Engineer: How can a binder satisfy a surface where greasy side chains and exposed backbone lie among charged residues? That is the problem posed by this site on a glutaredoxin domain-containing protein from Spirochaeta thermophila.

The target is: MAYEFTRFEGRDVPYKVTVYGLSTCGFCRRAVEFLKEHEIPFDYLEVDLLPREERLSLKASLANEFEVRVGFPFLVVEWPEGRREFRVGFIRADWEDLLL

The starting binder, our first baseline, is: QDEEEEFLKIFKEILLEIVKNKKAKSWEDFREVFFNKVNAYWDSLQADLDDSEESKEKFRKKKAKMQEAFEKIMKEVEDLDDDEIIKFYKKQ

Predicted structure:
């Protein structure tokens, strides 16, 4: 499925960051501020602004790929060799360990 | 079955993930981490709602039960260390 992400630019890093969040989510805002603080480039999608069928399809896709119960913010990191990692919820130390 | 029981089951799974992966560095940090993960799940459920006022009202009524499940688990584990928590819930 094709979604309209908002792009946030930053410094060169060896990975690509995607964050799925909600427009009303406080921890999602904290996650966005964290990425901006560290100048990490990322694509951001506000899932609650999608039509319901697309929200459900997106959640199912994430759950199937990563075999987890989806929660927001949902972090996906893709490495140049194609490996994809995830984090559920914004835990500063957890994101630091993965991204820094 | 009971919405509270469903929350308890899911929140216990979240709790065990936090403990097994050493996501928290102190008790105060532990509560914040667990609360963060529980809210991540709550927001995921909110994203599933249709736009009807009936669905939104039903969801709002679940919040009290969600909060009760969170506090019940916090009370059950407040005096336990990581190994004791794992044994208490018997989940891998």

Analyst: All the structures and binding outcomes here are computed, not measured.

Engineer: Binder Asn36 touches target Phe27, Phe90 and Ile91, Asp48 pairs with target Lys59, and Asp51 grazes target Arg55. Tell me whether N36F/D48W/D51E binds better or worse.

Analyst: Far worse, by prediction. No reliable pose emerges, so contacts cannot single out a replacement.

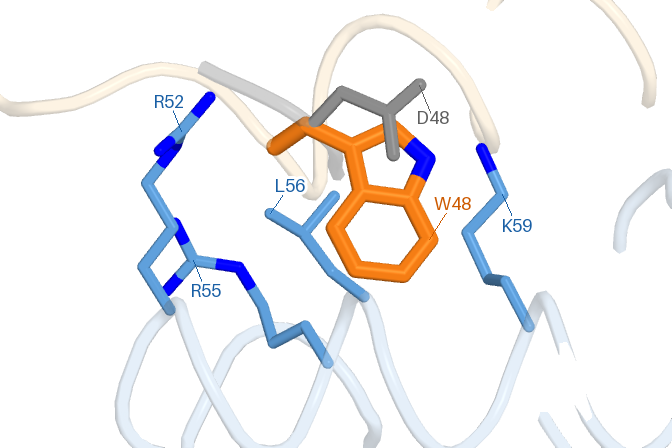
D48W laid onto the baseline pose near target Arg52, Arg55, Leu56 and Lys59, with the old side chain gray, the new orange and target residues blue. The close-ups each come from a single predicted structure, whose polar contacts are dashed; only those that persist from model to model count as bonds in the text.

Engineer: Binder Asp43 rests on target Leu22, and Leu45 brushes Lys59, Asp48's partner. Rate D43F/L45N/D48W.

Analyst: Very harmful, most likely, again without a dependable pose. Both designs trade an acid for tryptophan beside a positive patch, which is suggestive but not proof.

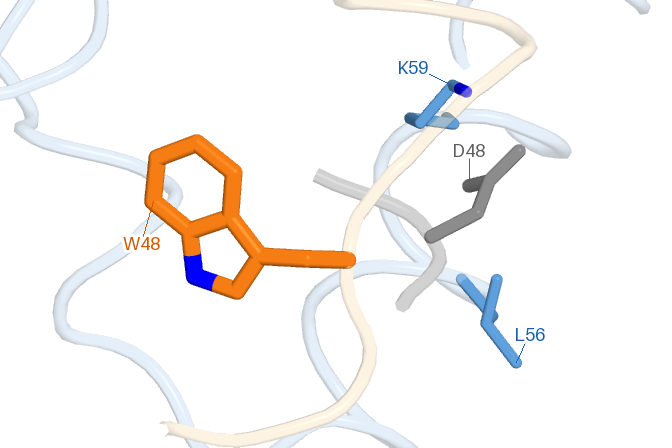
D48W superimposed on the baseline pose beside target Leu56 and Lys59.

Engineer: Binder Asn39 touches target Phe27, Ala40 lies against target Gly71 and Phe72, and Ser44 hydrogen-bonds to target Lys59 and Val70. What does N39Y/A40W/S44V do to affinity?

Analyst: It sharply lowers predicted affinity, leaving the pose uncertain. The added bulk may keep the binder's second helix off the target backbone.

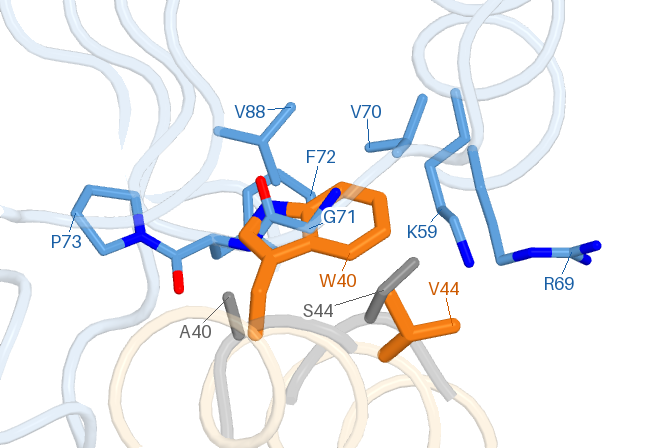
A40W/S44V laid onto the baseline pose near target Lys59, Val70, Gly71 and Phe72.

Engineer: Binder Phe35 meets target Phe27, Leu49's backbone bonds to target Arg55, and Asp51 grazes that arginine. How would F35L/L49Q/D51M change the interaction?

Analyst: It would weaken it greatly, in the model. With no trustworthy pose, the cause stays open.

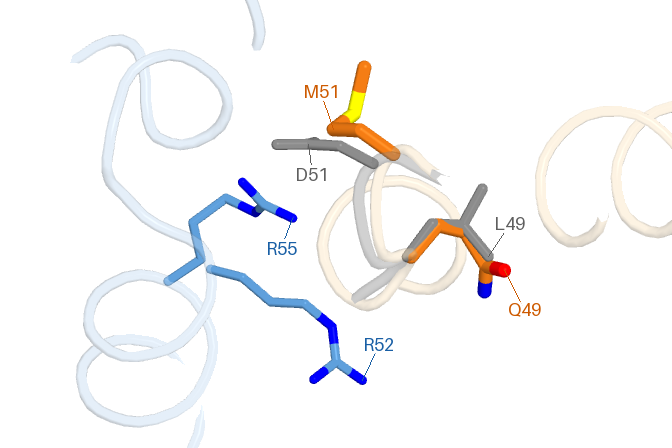
L49Q/D51M with target Arg52 and Arg55.

Engineer: Binder Val33 touches target Ile91, and Ala47's backbone bonds to target Arg55. Does V33N/A47V weaken binding?

Analyst: No, it is predicted to strengthen it, and this becomes the baseline. Asn33 still touches Ile91. Binder Val47 keeps the backbone bond and nestles against the target's Val47, Arg55, Lys59 and Phe72. It plausibly fills space that alanine leaves empty, though neither replacement is tested alone.

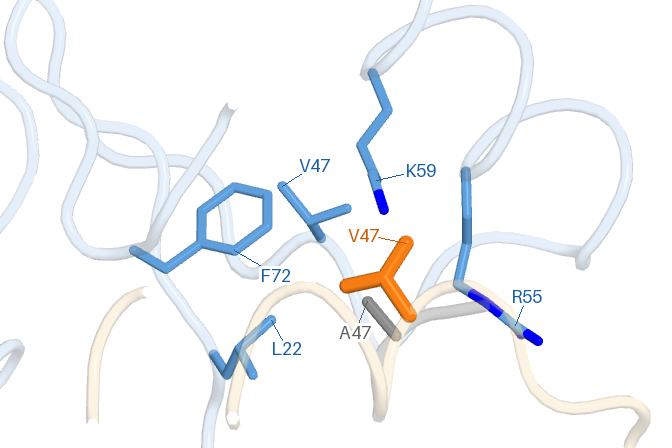
A47V among target Leu22, Val47, Arg55, Lys59 and Phe72.

Engineer: Binder Asp43 now touches target Leu22 and Cys25. Is D43N better or worse?

Analyst: Better, by prediction, so it carries forward. Asn43 stays on Leu22, packs against target Phe72 and hydrogen-bonds to its backbone. An amide can donate a hydrogen bond where a carboxylate cannot, and is probably easier to bury among these nonpolar neighbors.

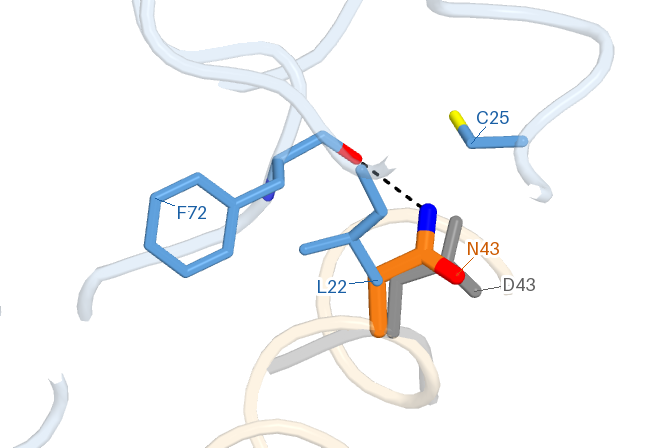
D43N beside target Leu22, Cys25 and Phe72.

Engineer: Binder Lys23 forms salt bridges with target Asp94 and Asp97. Asn36 bonds to target Phe90's backbone and, like Asn39, touches Phe27. Rate K23Y/N36A/N39M.

Analyst: Beneficial, most likely, and all three join the baseline. Tyr23 lies against target Ala93, Asp94 and Asp97, hydrogen-bonding to the last. Ala36 gives up Phe90 and Ile91, but it and Met39 both touch Phe27. Nonpolar cover for that ring may help, as may tyrosine's broad face, but the credit cannot be divided.

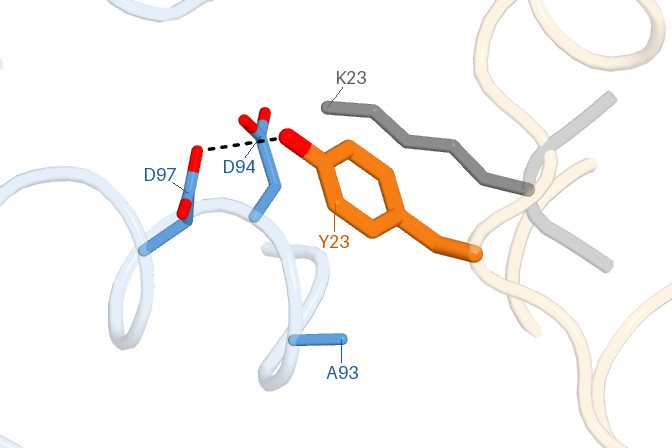
K23Y against target Ala93, Asp94 and Asp97.

Engineer: Binder Ile10 touches target Arg69, and Asp50 touches target Arg52. What does I10L/D50Q do to affinity?

Analyst: It lowers predicted affinity, so the baseline stands. Both contacts persist, but binder Glu13 loses its salt bridge to Arg69, and Leu49 its backbone bond to Arg55. Leucine's different branching might disturb the arrangement around Arg69.

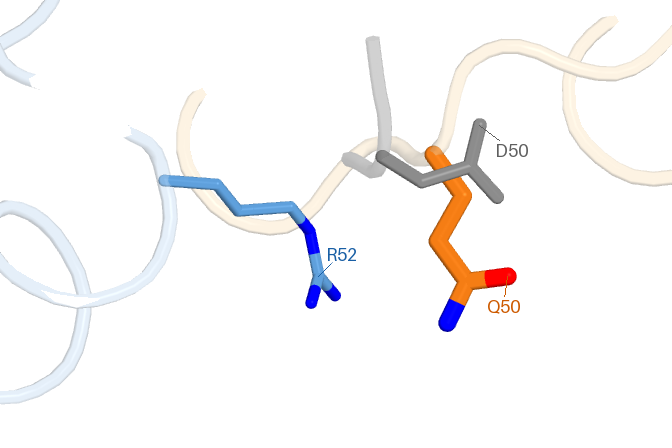
D50Q next to target Arg52.

Engineer: How would F35L alone change the interaction, with binder Phe35 resting on target Phe27?

Analyst: It likely wouldn't change it, and Phe35 stays. Leucine also reaches Phe27, so an aromatic ring seems unnecessary. That casts suspicion on L49Q or D51M in the earlier design, although the baseline has since changed.

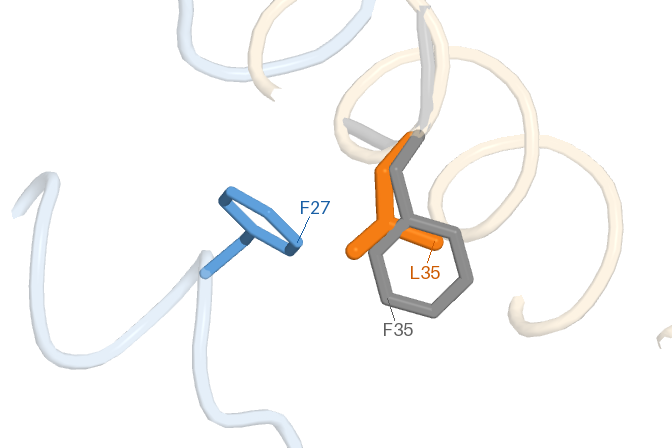
F35L against target Phe27.

Engineer: Binder Ser44 bonds to target Lys59 and Val70 and touches Phe72. Asp50 touches Arg52, while binder Ser52 has no lasting contact. Does S44G/D50Q/S52D weaken binding?

Analyst: No, predicted binding looks unaffected, and the baseline stays. Gly44 keeps only the backbone bond to Lys59, Gln50 barely reaches Arg52, and Asp52 stays clear. D50Q seems tolerable here, making I10L the likelier source of the earlier loss.

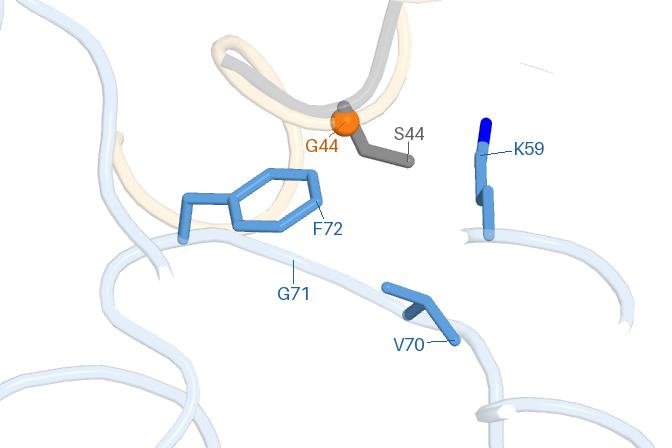
S44G near target Lys59, Val70, Gly71 and Phe72.

Engineer: Binder Tyr41 leans on target Arg69, while binder Lys61 and Ile85 make no lasting target contact. Is Y41E/K61R/I85V better or worse?

Analyst: Worse, by prediction. Glu41 gains a salt bridge with Arg69, while binder Asp51 loses one with Arg55. An exposed charge pair may be worth less than a ring against arginine, though the other replacements could affect the fold.

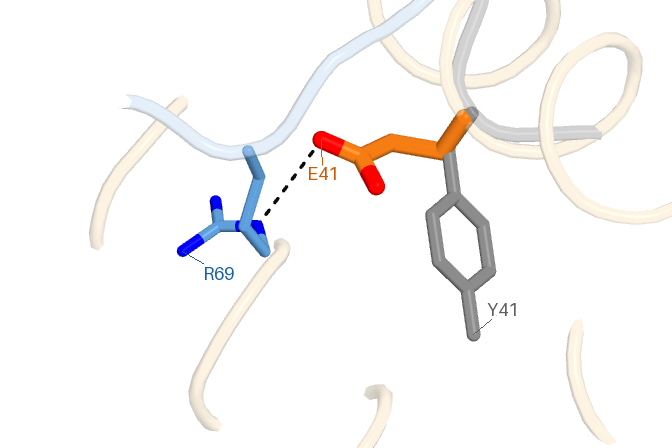
Y41E beside target Arg69.

Engineer: Binder Leu49, in the loop after the second helix, bonds through its backbone to target Arg52 and Arg55. Rate L49A.

Analyst: Harmful, most likely. The Arg55 bond survives, but the Arg52 bond and Asp51's salt bridge disappear. Alanine offers the same backbone groups, so leucine's side chain probably helps hold the loop in shape.

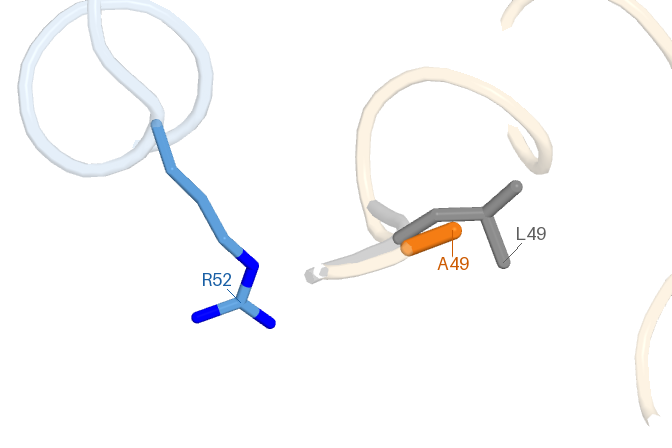
L49A near target Arg52.

Engineer: What does S44G alone do to affinity, given binder Ser44's contacts with target Lys59, Val70 and Phe72?

Analyst: It leaves predicted affinity about unchanged, and Ser44 stays. Again only the backbone bond remains, while binder Ala40 picks up target Val88. That may compensate, or serine's hydrogen bonds may barely repay the cost of shedding water.

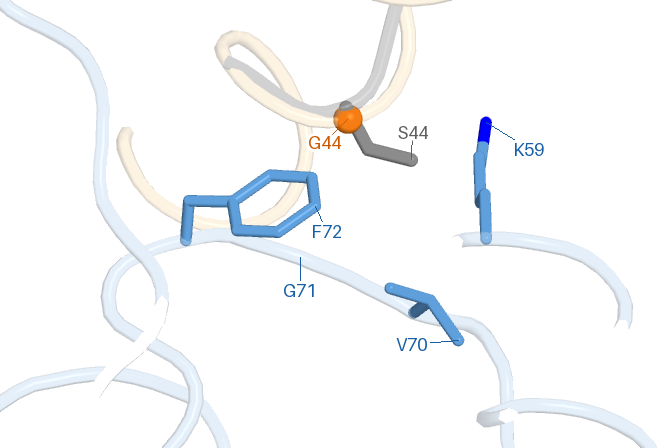
S44G with target Lys59, Val70, Gly71 and Phe72.

Engineer: Binder Tyr23 hydrogen-bonds to target Asp97, and Ala40 sits on Gly71, bonding backbone to backbone with Phe72. How would Y23F/A40Y change the interaction?

Analyst: It would weaken it greatly, in the model. Phe23, lacking the hydroxyl, only grazes Asp94. Tyr40 reaches target Phe27, Pro73, Gly89 and Phe90, but binder Asn33 and Phe35 lose their contacts, and Lys37 its bond to target Val88's backbone. The ring may wedge the helix away, though either replacement could be responsible.

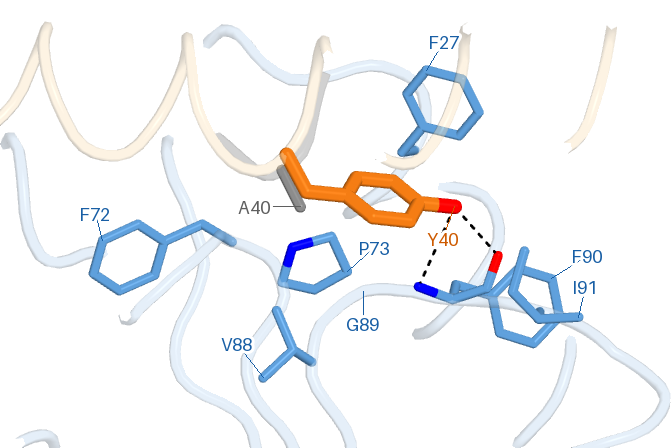
A40Y among target Phe27, Phe72, Pro73, Gly89 and Phe90.

Engineer: Binder Trp27 has no lasting target contact, and Tyr41 leans on Arg69. Does W27Q/Y41E weaken binding?

Analyst: Yes, it is predicted to. Glu41 again pairs with Arg69, while Tyr23 lets go of Asp97. Y41E now appears in two weaker designs, although losing tryptophan could also loosen the binder's core.

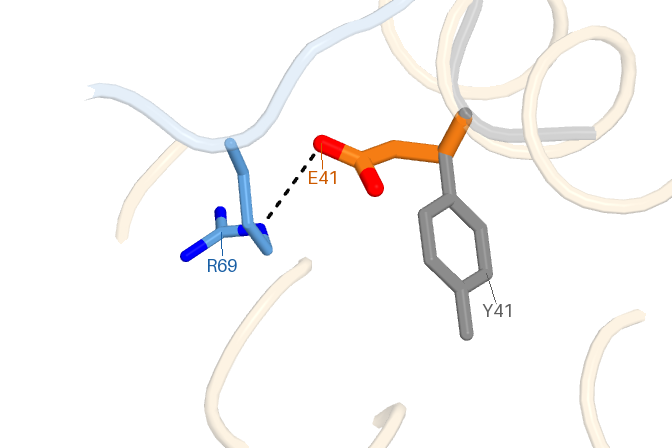
Y41E facing target Arg69.

Engineer: Binder Gln46 touches target Leu22, and Asp48 pairs with Lys59 and bonds through its backbone to Arg52. Is Q46S/D48W better or worse?

Analyst: Far worse, by prediction. Ser46 leaves Leu22. Trp48 spreads across target Val47, Arg55, Leu56, Lys59, Val70 and Phe72, but the salt bridge goes, as does Asn43's hold on Phe72. Tryptophan may displace better interactions: every design containing it here fares much worse, though it never comes alone.

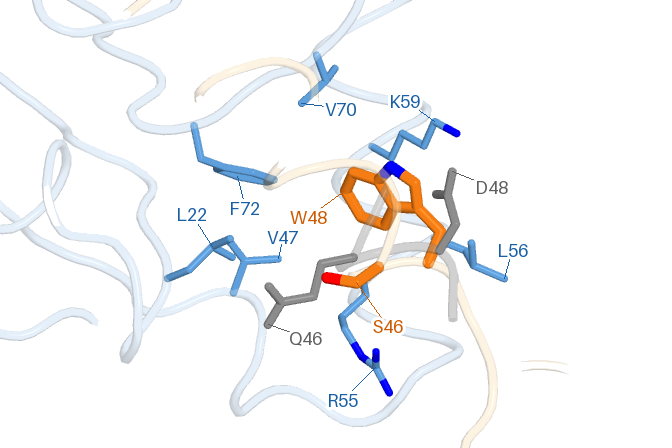
Q46S/D48W near target Leu22, Arg55, Leu56, Lys59 and Phe72.

Engineer: Which design is best overall?

Analyst: The one carrying K23Y/V33N/N36A/N39M/D43N/A47V, with a confidently modelled interface and far better predicted binding than the start.

Its sequence is: QDEEEEFLKIFKEILLEIVKNKYAKSWEDFRENFFAKVMAYWNSLQVDLDDSEESKEKFRKKKAKMQEAFEKIMKEVEDLDDDEIIKFYKKQ

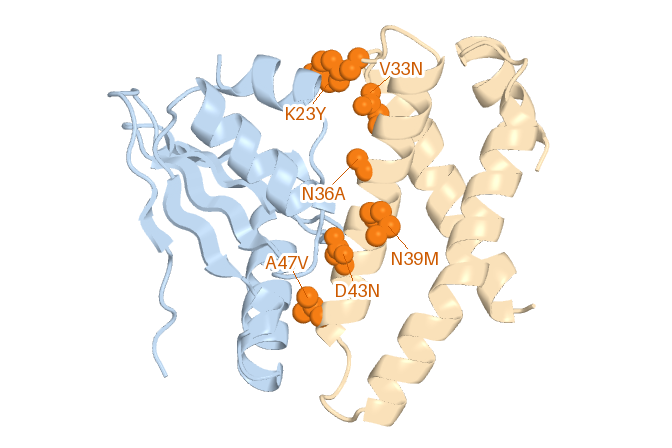
The final complex, with the target pale blue, the binder pale orange and side chains differing from the start as orange spheres.

Engineer: What does this target want from a binder?

Analyst: The predictions favor a closely seated second helix, with small Ala40 and neutral Asn43 bonding to target Phe72's backbone and compact, nonpolar Val47 packed nearby. They favor nonpolar residues at binder positions 35, 36 and 39 around target Phe27, and Tyr23 against target Asp97. On the positive side of the site, they favor keeping binder Ile10 and Tyr41 on Arg69, Asp48 opposite Lys59, and Leu49 in the loop that meets Arg52 and Arg55.

Position 35 accepts leucine, and 44 accepts glycine. The predictions argue against trimming Leu49 and, on the evidence of combined replacements only, against large rings at 40 or 48 and glutamate at 41. Added contacts appear to help only when the existing fit survives.